# Editing a minibinder against a Limisphaerales c-type cytochrome

The target was a c-type cytochrome from Limisphaerales, possibly a single domain of the protein. The binder was a helical miniprotein of 89 residues.

Target sequence: MRQSVHMVIGIPPRSWALAVGVALAVSHASLHADGATLFQKNCAPCHGPKGKPNAKMVRLLGVRDLTQSRISEAEIERQILEGRLEGTRQVMPAFKESLKEAEVKALVQHVLGLRRQSR

Starting binder: MKKKILKTVKKIIKLLRKYVKENPDDEEKKKEVIDLVKDILVFVVALFDGEDPKAVEAELADVIPNGDDPENALSLMEMLVDAIEKEED

Backbone model:
Amino acid sequence: MRQSVHMVIGIPPRSWALAVGVALAVSHASLHADGATLFQKNCAPCHGPKGKPNAKMVRLLGVRDLTQSRISEAEIERQILEGRLEGTRQVMPAFKESLKEAEVKALVQHVLGLRRQSR
Amino acid sequence: MKKKILKTVKKIIKLLRKYVKENPDDEEKKKEVIDLVKDILVFVVALFDGEDPKAVEAELADVIPNGDDPENALSLMEMLVDAIEKEED
Repeated sequence: MRQSVHMVIGIPPRSWALAVGVALAVSHASLHADGATLFQKNCAPCHGPKGKPNAKMVRLLGVRDLTQSRISEAEIERQILEGRLEGTRQVMPAFKESLKEAEVKALVQHVLGLRRQSR
Repeated sequence: MKKKILKTVKKIIKLLRKYVKENPDDEEKKKEVIDLVKDILVFVVALFDGEDPKAVEAELADVIPNGDDPENALSLMEMLVDAIEKEED
């Protein structure tokens, strides 16, 4: 009466199947995790882990909600590379000297992804 | 008194940057700087906002992660201190 649907793994060392599954997940997550990891390290301190800043960051630095931003992909890249000023005061740091081009592009894609999550 | 506190914090930022630059490969000293930056930032924000330091610490918990680059932490503290100074004007 009960199902025998668990003939999925016929291999005694289940650690091999788990290792393969983890490796594939890590490879996929690596492409997205590079952007996500870079965002958590470099951007989330001000923007919040999901792109929604806390009230003190909004008040003090004018940090914008990335989930509702409508700026172009090129402008996202420009702001990451060059930062943002209010008058003479730096309110977002420039990353052009600390991040490689590929890393900046990974961040751009991560930020665009934050917009889709807010829908 | 408030201006003197902010001036002192800016001097501390300069000293910590020098300390970090003189010890670029010392992970223990980098951790010390990050811990100090966290404590100073919580103190300054709590003082100027009139809030309980524990509440501010919880609110800023994600702002300076423990494994961050101390140069990034110092730059963030400097930006926040400058913003607090601007508000006080």

The site centred on a helical stretch of the target, where basic Lys56 and Arg59 lay beside hydrophobic Met57, Leu60 and Leu61. Pro45, in another helix, and the segment from Arg89 to Pro93 completed it. The starting binder met this surface with helices 2, 3 and 4 and its loops.

All structures and outcomes here were computed, and none came from an assay. Each trial was compared with the parent, meaning the best design up to that point.

## Trial 1: p.Asp49Glu + p.Glu71Asp

Binder Asp49, in helix 2, formed salt bridges with target Lys56 and Arg59, while Glu71, in helix 4, had no stable contact. The mutations compromised predicted affinity, and the parent was kept. The variant could not be placed reliably on the target. Both edits preserved charge, and the contacts offered no explanation.

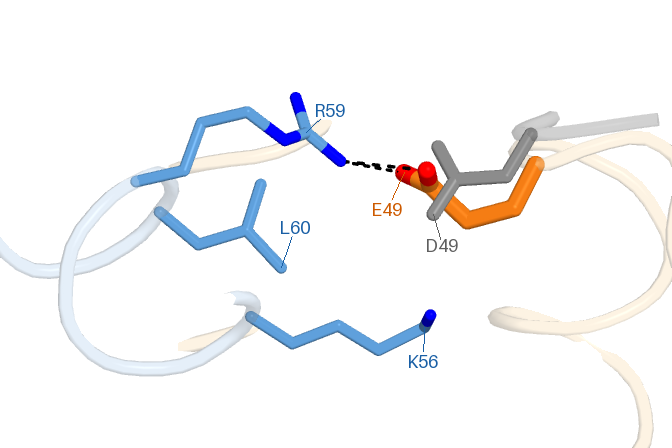
The p.Asp49Glu edit near target Lys56, Arg59 and Leu60, with the old side chain gray, the new one orange and target residues blue. Dashes in these pictures mark polar contacts in a single prediction; the description keeps to bonds found in a majority of the models.

## Trial 2: p.Val45Phe + p.Leu76Asn

Binder Val45, in helix 2, rested against target Lys56. Leu76, in helix 4, grazed target Pro45, Cys46 and Leu61. Bearing these substitutions, the binder was predicted to bind more strongly and became the parent. Phe45 reached target Leu60 as well as Lys56, whereas Asn76 only brushed Pro45. The ring's wider hydrophobic coverage was the likelier cause, though it was not tested alone.

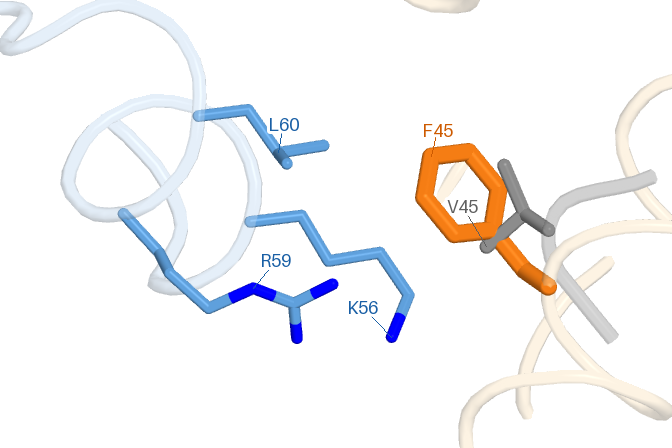
The p.Val45Phe edit beside target Lys56, Arg59 and Leu60.

## Trial 3: p.Asp82Ala + p.Ala83Arg

In binder helix 4, Asp82 lightly touched target Arg89, and Ala83 sat against target Leu60. In simulations, the variant was predicted to bind far less favorably than the parent and was dropped. No dependable pose emerged. A long, positive arginine may have been hard to fit against the leucine, and both edits added positive character opposite a basic surface.

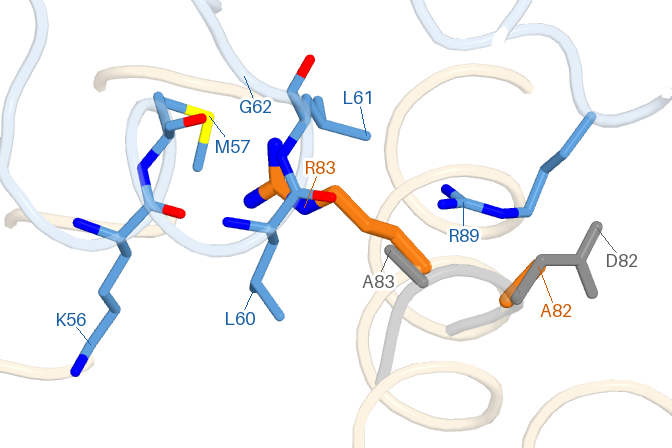
The p.Asp82Ala + p.Ala83Arg edits superimposed on the parent's pose, near target Met57, Leu60, Leu61 and Arg89.

## Trial 4: p.Asp49Tyr + p.Glu87Ser

Binder Asp49 paired with target Lys56 and Arg59, and Glu87, in helix 4, lay against Arg59 in a salt bridge. Computationally, the binder carrying these edits bound very unfavorably compared with the parent and was discarded. Its placement was uncertain. Removing both acids probably left Arg59 without a countercharge.

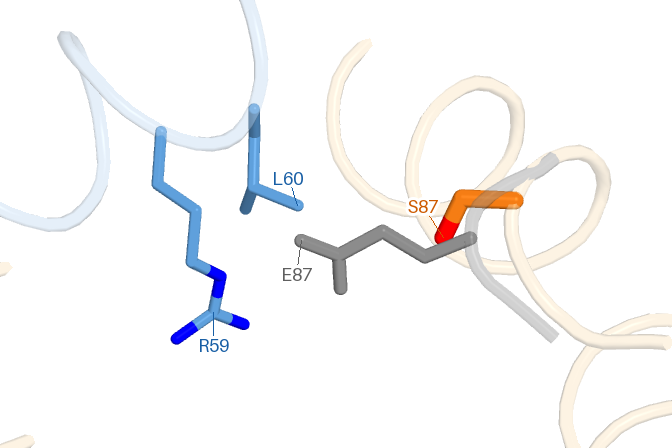
The p.Glu87Ser edit overlaid on the parent's pose, beside target Arg59 and Leu60.

## Trial 5: p.Asp62Ala + p.Asp82Glu

Binder Asp62, in a loop, contacted target Pro49, and Asp82 skimmed target Arg89. The mutations reduced predicted affinity, so the parent stayed. Ala62 still met Pro49, but Glu82 found no lasting partner, and binder Val63 shifted from target Met57 to Pro45. That loop rearrangement, or the lost negative charge, may have contributed.

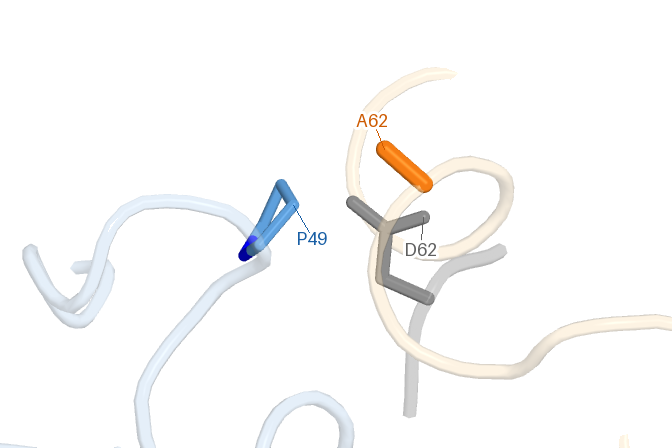
The p.Asp62Ala edit beside target Pro49.

## Trial 6: p.Glu59Lys + p.Asp62Gln + p.Ile84Tyr

Binder Glu59, in helix 3, lay along target Lys56 in a salt bridge and made a backbone hydrogen bond to target Asn54. Asp62 touched target Pro49, and Ile84, in helix 4, touched target Leu60. With these substitutions, the binder was predicted to bind much less strongly and was set aside. It had no well-defined pose. Repulsion between the new lysine and Lys56 was a plausible cause, although the edits were not separated.

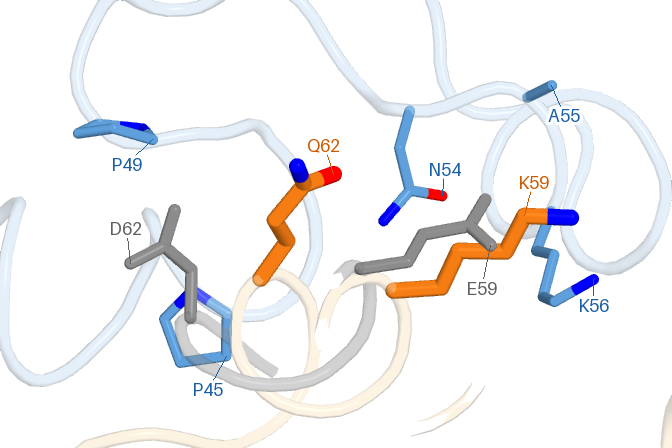
The p.Glu59Lys + p.Asp62Gln edits superimposed on the parent's pose, near target Pro45, Pro49, Asn54 and Lys56.

## Trial 7: p.Gly67Ile + p.Asn76Leu + p.Ile84Phe

Binder Gly67, in a loop, made no persistent contact. Asn76 brushed target Pro45, and Ile84 leaned on target Leu60. In simulations, the variant was predicted to bind far more favorably and replaced the parent.

Ile67 now covered target Pro45, the restored Leu76 grazed Pro45, Cys46, Met57 and Leu61, and Phe84 stayed on Leu60. Binder Phe45 also reached target Met57, and binder Leu60 met target Lys56. Binder Asp62 exchanged target Pro49 for a hydrogen bond to Asn54, while Glu87 stopped packing against target Arg59. Burying more nonpolar surface probably drove the gain, but no single edit could be credited.

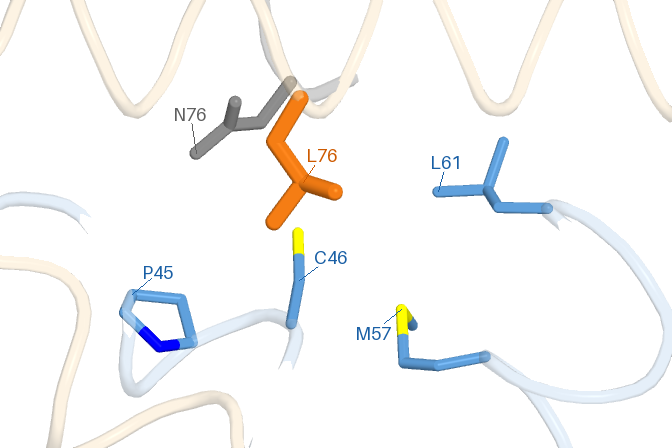
The p.Asn76Leu edit among target Pro45, Cys46, Met57 and Leu61.

## Trial 8: p.Asn72Val + p.Ser75Asp

In binder helix 4, Asn72 hydrogen-bonded to target Asn42 and the backbone of Lys41, while Ser75 had no regular partner. Computationally, the binder carrying these edits bound favorably compared with the parent and was carried forward. Val72 only skimmed target Lys41, Asn42 and Pro45, but Asp75 settled against target Pro93 and Leu76 closed onto target Cys46. Closer packing apparently outweighed the lost hydrogen bonds.

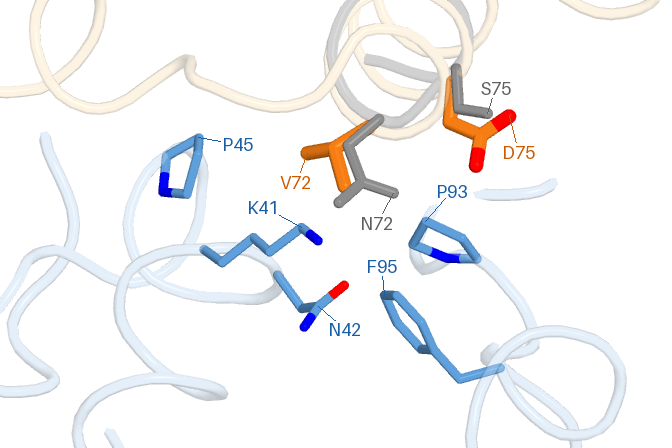
The p.Asn72Val + p.Ser75Asp edits near target Lys41, Asn42, Pro45 and Pro93.

## Trial 9: p.Thr8Gln + p.Asn66Tyr

Binder Thr8, in helix 1, had no stable contact, and Asn66, in a loop, lay on target Ala44 and Pro45. The mutations left predicted affinity about the same, and the parent was retained. Gln8 stayed unengaged, while Tyr66 additionally reached target Gln40 and Pro49. Those contacts may have been too peripheral to help.

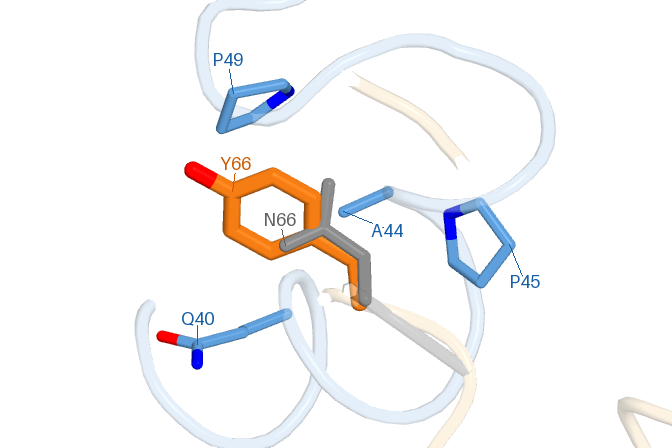
The p.Asn66Tyr edit beside target Gln40, Ala44, Pro45 and Pro49.

## Trial 10: p.Glu28Ile + p.Val42Ser

Neither Glu28 nor Val42, both in binder helix 2, touched the target consistently. Bearing these substitutions, the binder was predicted to bind far less strongly and was dropped. The new residues made no steady contacts either, and binder Asp62 lost its packing against target Asn54. This hardly explained so large a decline. Serine, polar and poor at forming helices, may have unsettled the binder's own fold.

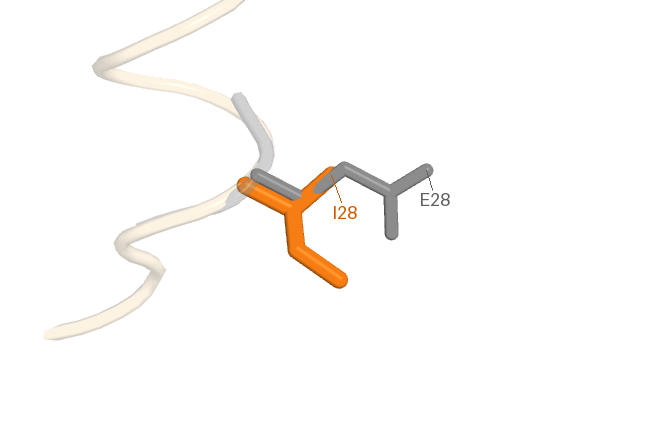
The p.Glu28Ile edit, with no target residue near enough to draw.

## Trial 11: p.Leu41Ile + p.Leu80Ile

Binder Leu41, in helix 2, had no lasting target contact. Leu80, in helix 4, nestled among target Met57, Leu60 and Leu61. In simulations, the variant was predicted to bind less favorably, and the parent stood. Ile41 remained out of contact, and Ile80 held only Leu60. Isoleucine branches closer to the backbone, which probably limited its reach into this patch.

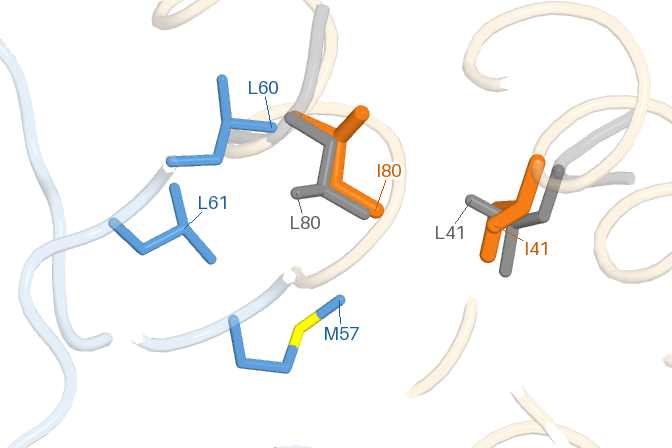
The p.Leu41Ile + p.Leu80Ile edits, shown with target Met57, Leu60 and Leu61.

## Trial 12: p.Leu47Ile + p.Asn66Tyr + p.Lys86Glu

Binder Leu47, in helix 2, was unengaged, and Asn66 touched target Ala44 and Pro45. Lys86, in helix 4, lay against the similarly charged target Arg89. Computationally, the binder carrying these edits bound comparably to the parent and was not adopted. Ile47 gained nothing, and Tyr66 again added target Gln40 and Pro49. Glu86 touched Arg89 without forming a salt bridge, suggesting that charge mattered little at this edge.

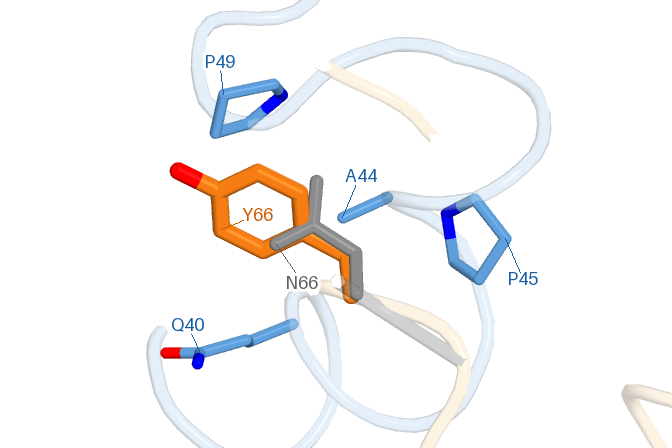
The p.Asn66Tyr edit near target Gln40, Ala44, Pro45 and Pro49.

## Trial 13: p.Asp49Glu + p.Pro65Glu

Binder Asp49 bridged target Lys56 and Arg59, while Pro65, in a loop, had no stable contact in this parent. The mutations spared predicted affinity, and the parent remained. Glu49 kept both salt bridges, Glu65 found no partner, and binder Asn66 gained a hydrogen bond to target Gln40. Either acid thus seemed to serve at position 49 here. The loss in trial 1 may have reflected its different parent or the accompanying edit.

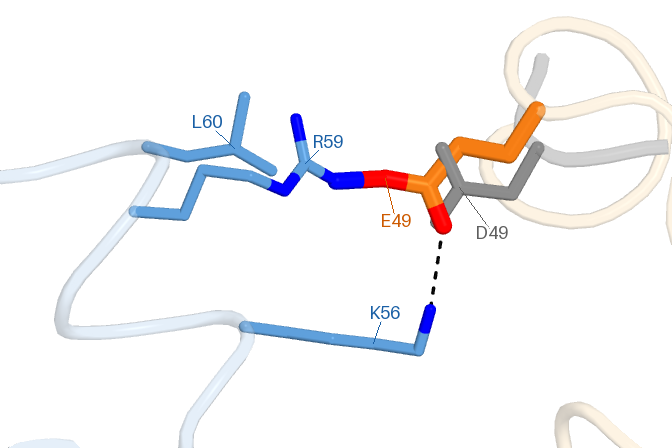
The p.Asp49Glu edit beside target Lys56, Arg59 and Leu60.

## Trial 14: p.Phe45Tyr + p.Met79Ile + p.Ala83Phe

Binder Phe45 covered target Lys56, Met57 and Leu60. Met79, in helix 4, stretched across target Leu61 and Gln90 through Pro93, and Ala83 abutted target Leu60. With these substitutions, the binder was predicted to bind much less strongly and was discarded. No trustworthy pose was found. Crowding at position 83 would agree with trial 3, but the added hydroxyl at 45 or shorter reach at 79 could also have been responsible.

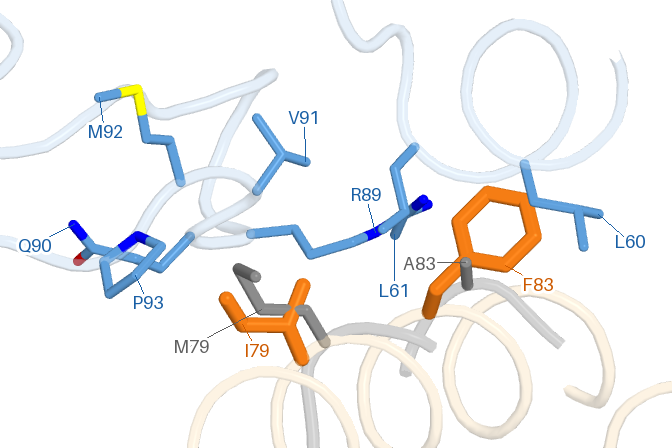
The p.Met79Ile + p.Ala83Phe edits overlaid on the parent's pose, near target Leu60, Leu61 and Arg89 through Pro93.

## Trial 15: p.Asp75Asn + p.Phe84Gln

Binder Asp75 rested on target Pro93, and Phe84 on target Leu60. In simulations, the variant was predicted to bind far less favorably than the parent and was dropped. Asn75 disengaged, and Gln84 merely brushed target Arg59 and Leu60.

Binder Phe45, Glu59 and Leu60 lost their contacts with target Met57, Asn54 and Lys56, respectively. Binder Asp62, Val63 and Leu76 picked up target Pro49, Pro45 and Met57, in that order. Polar glutamine probably covered the target's leucine poorly and let the interface shift, though the loss of Asp75 may have shared the blame.

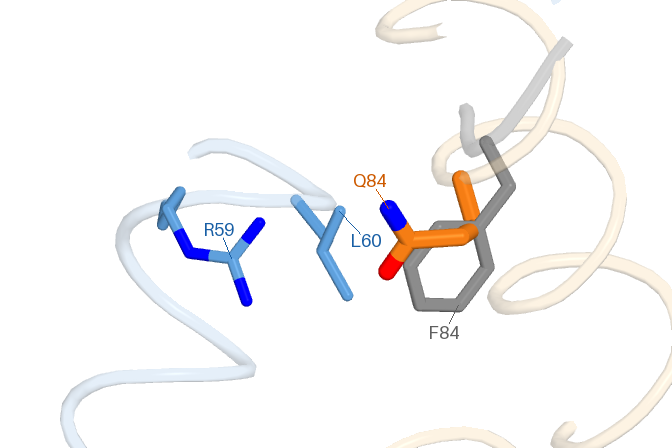
The p.Phe84Gln edit beside target Arg59 and Leu60.

## Trial 16: p.Asp49Gly + p.Asn66Val

Binder Asp49 paired with target Lys56 and Arg59, and Asn66 lay on target Ala44 and Pro45. Computationally, the binder carrying these edits bound unfavorably compared with the parent and was not kept. Gly49 lost both salt bridges, Val66 preserved the asparagine's contacts, and binder Leu76 gained target Met57. The missing acid was the likelier cause, and glycine may also have loosened helix 2.

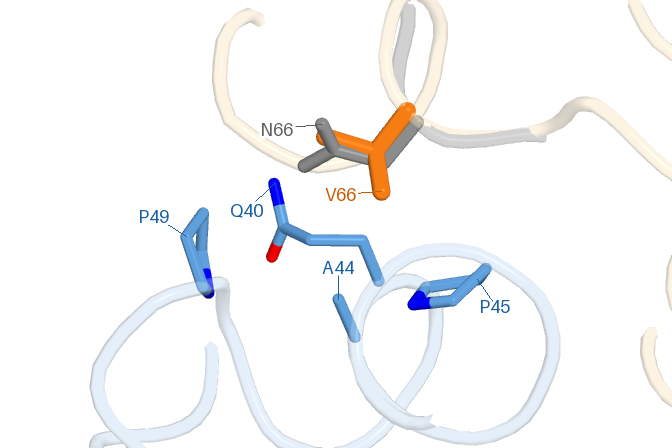
The p.Asn66Val edit near target Gln40, Ala44, Pro45 and Pro49.

## Trial 17: p.Phe43Leu + p.Glu59Asp + p.Asn66Tyr

Binder Phe43, in helix 2, had no persistent contact. Glu59 engaged target Asn54 and Lys56, and Asn66 touched target Ala44 and Pro45. The mutations left predicted affinity essentially unchanged, so the parent stayed. Leu43 remained unengaged, and Tyr66 again extended to target Gln40 and Pro49. Asp59 kept the backbone hydrogen bond and the packing but lost the salt bridge to Lys56. That bridge appeared dispensable, perhaps because binder Asp49 and Glu51 also paired with the lysine in the parent.

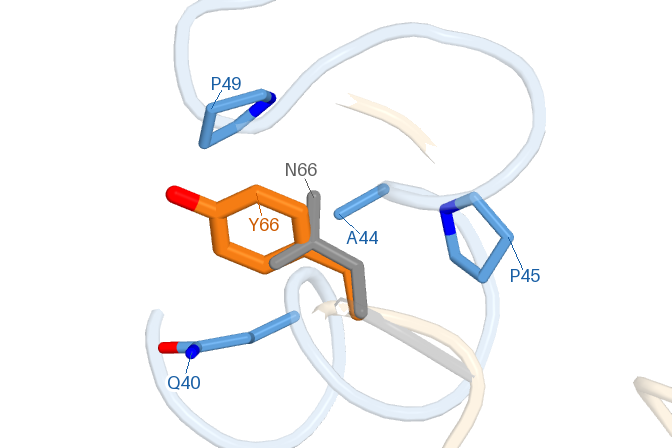
The p.Asn66Tyr edit with target Gln40, Ala44, Pro45 and Pro49.

## The resulting design

The best design came from trial 8 and carried p.Val45Phe + p.Gly67Ile + p.Asn72Val + p.Ser75Asp + p.Ile84Phe, with position 76 back to leucine. It was predicted to bind far better than the start, with a confidently modelled interface.

Final binder: MKKKILKTVKKIIKLLRKYVKENPDDEEKKKEVIDLVKDILVFVFALFDGEDPKAVEAELADVIPNIDDPEVALDLMEMLVDAFEKEED

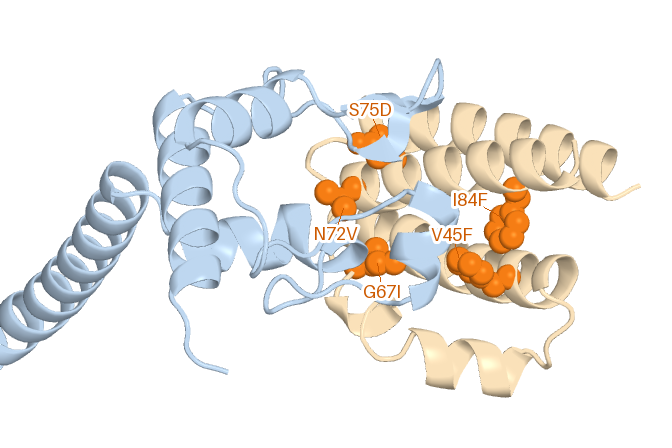
The whole final complex, with the target pale blue, the binder pale orange and side chains that differ from the start as orange spheres.

## What the target wanted from a binder

The predictions favored hydrophobic cover over target Met57, Leu60 and Leu61, supplied by phenylalanine at binder positions 45 and 84, leucine at 80 and a small alanine at 83. Binder Met79 extended that cover to the target's strand, with Asp75 beside target Pro93. Binder Ile67 and Leu76 provided nonpolar partners for target Pro45 and Cys46.

They also favored acids around target Lys56 and Arg59, at binder positions 49, 51, 59 and 87. Aspartate or glutamate was tolerated at 49 and 59 in the best design, and positions 66 and 86 appeared permissive.

The changes to avoid, by these predictions, were bulk at binder position 83, a polar residue at 84, isoleucine at 80, and removal or reversal of the acidic charges. Changes to helix 2 outside the interface also warranted caution. Because every trial combined edits, each preference for a single position remained an inference.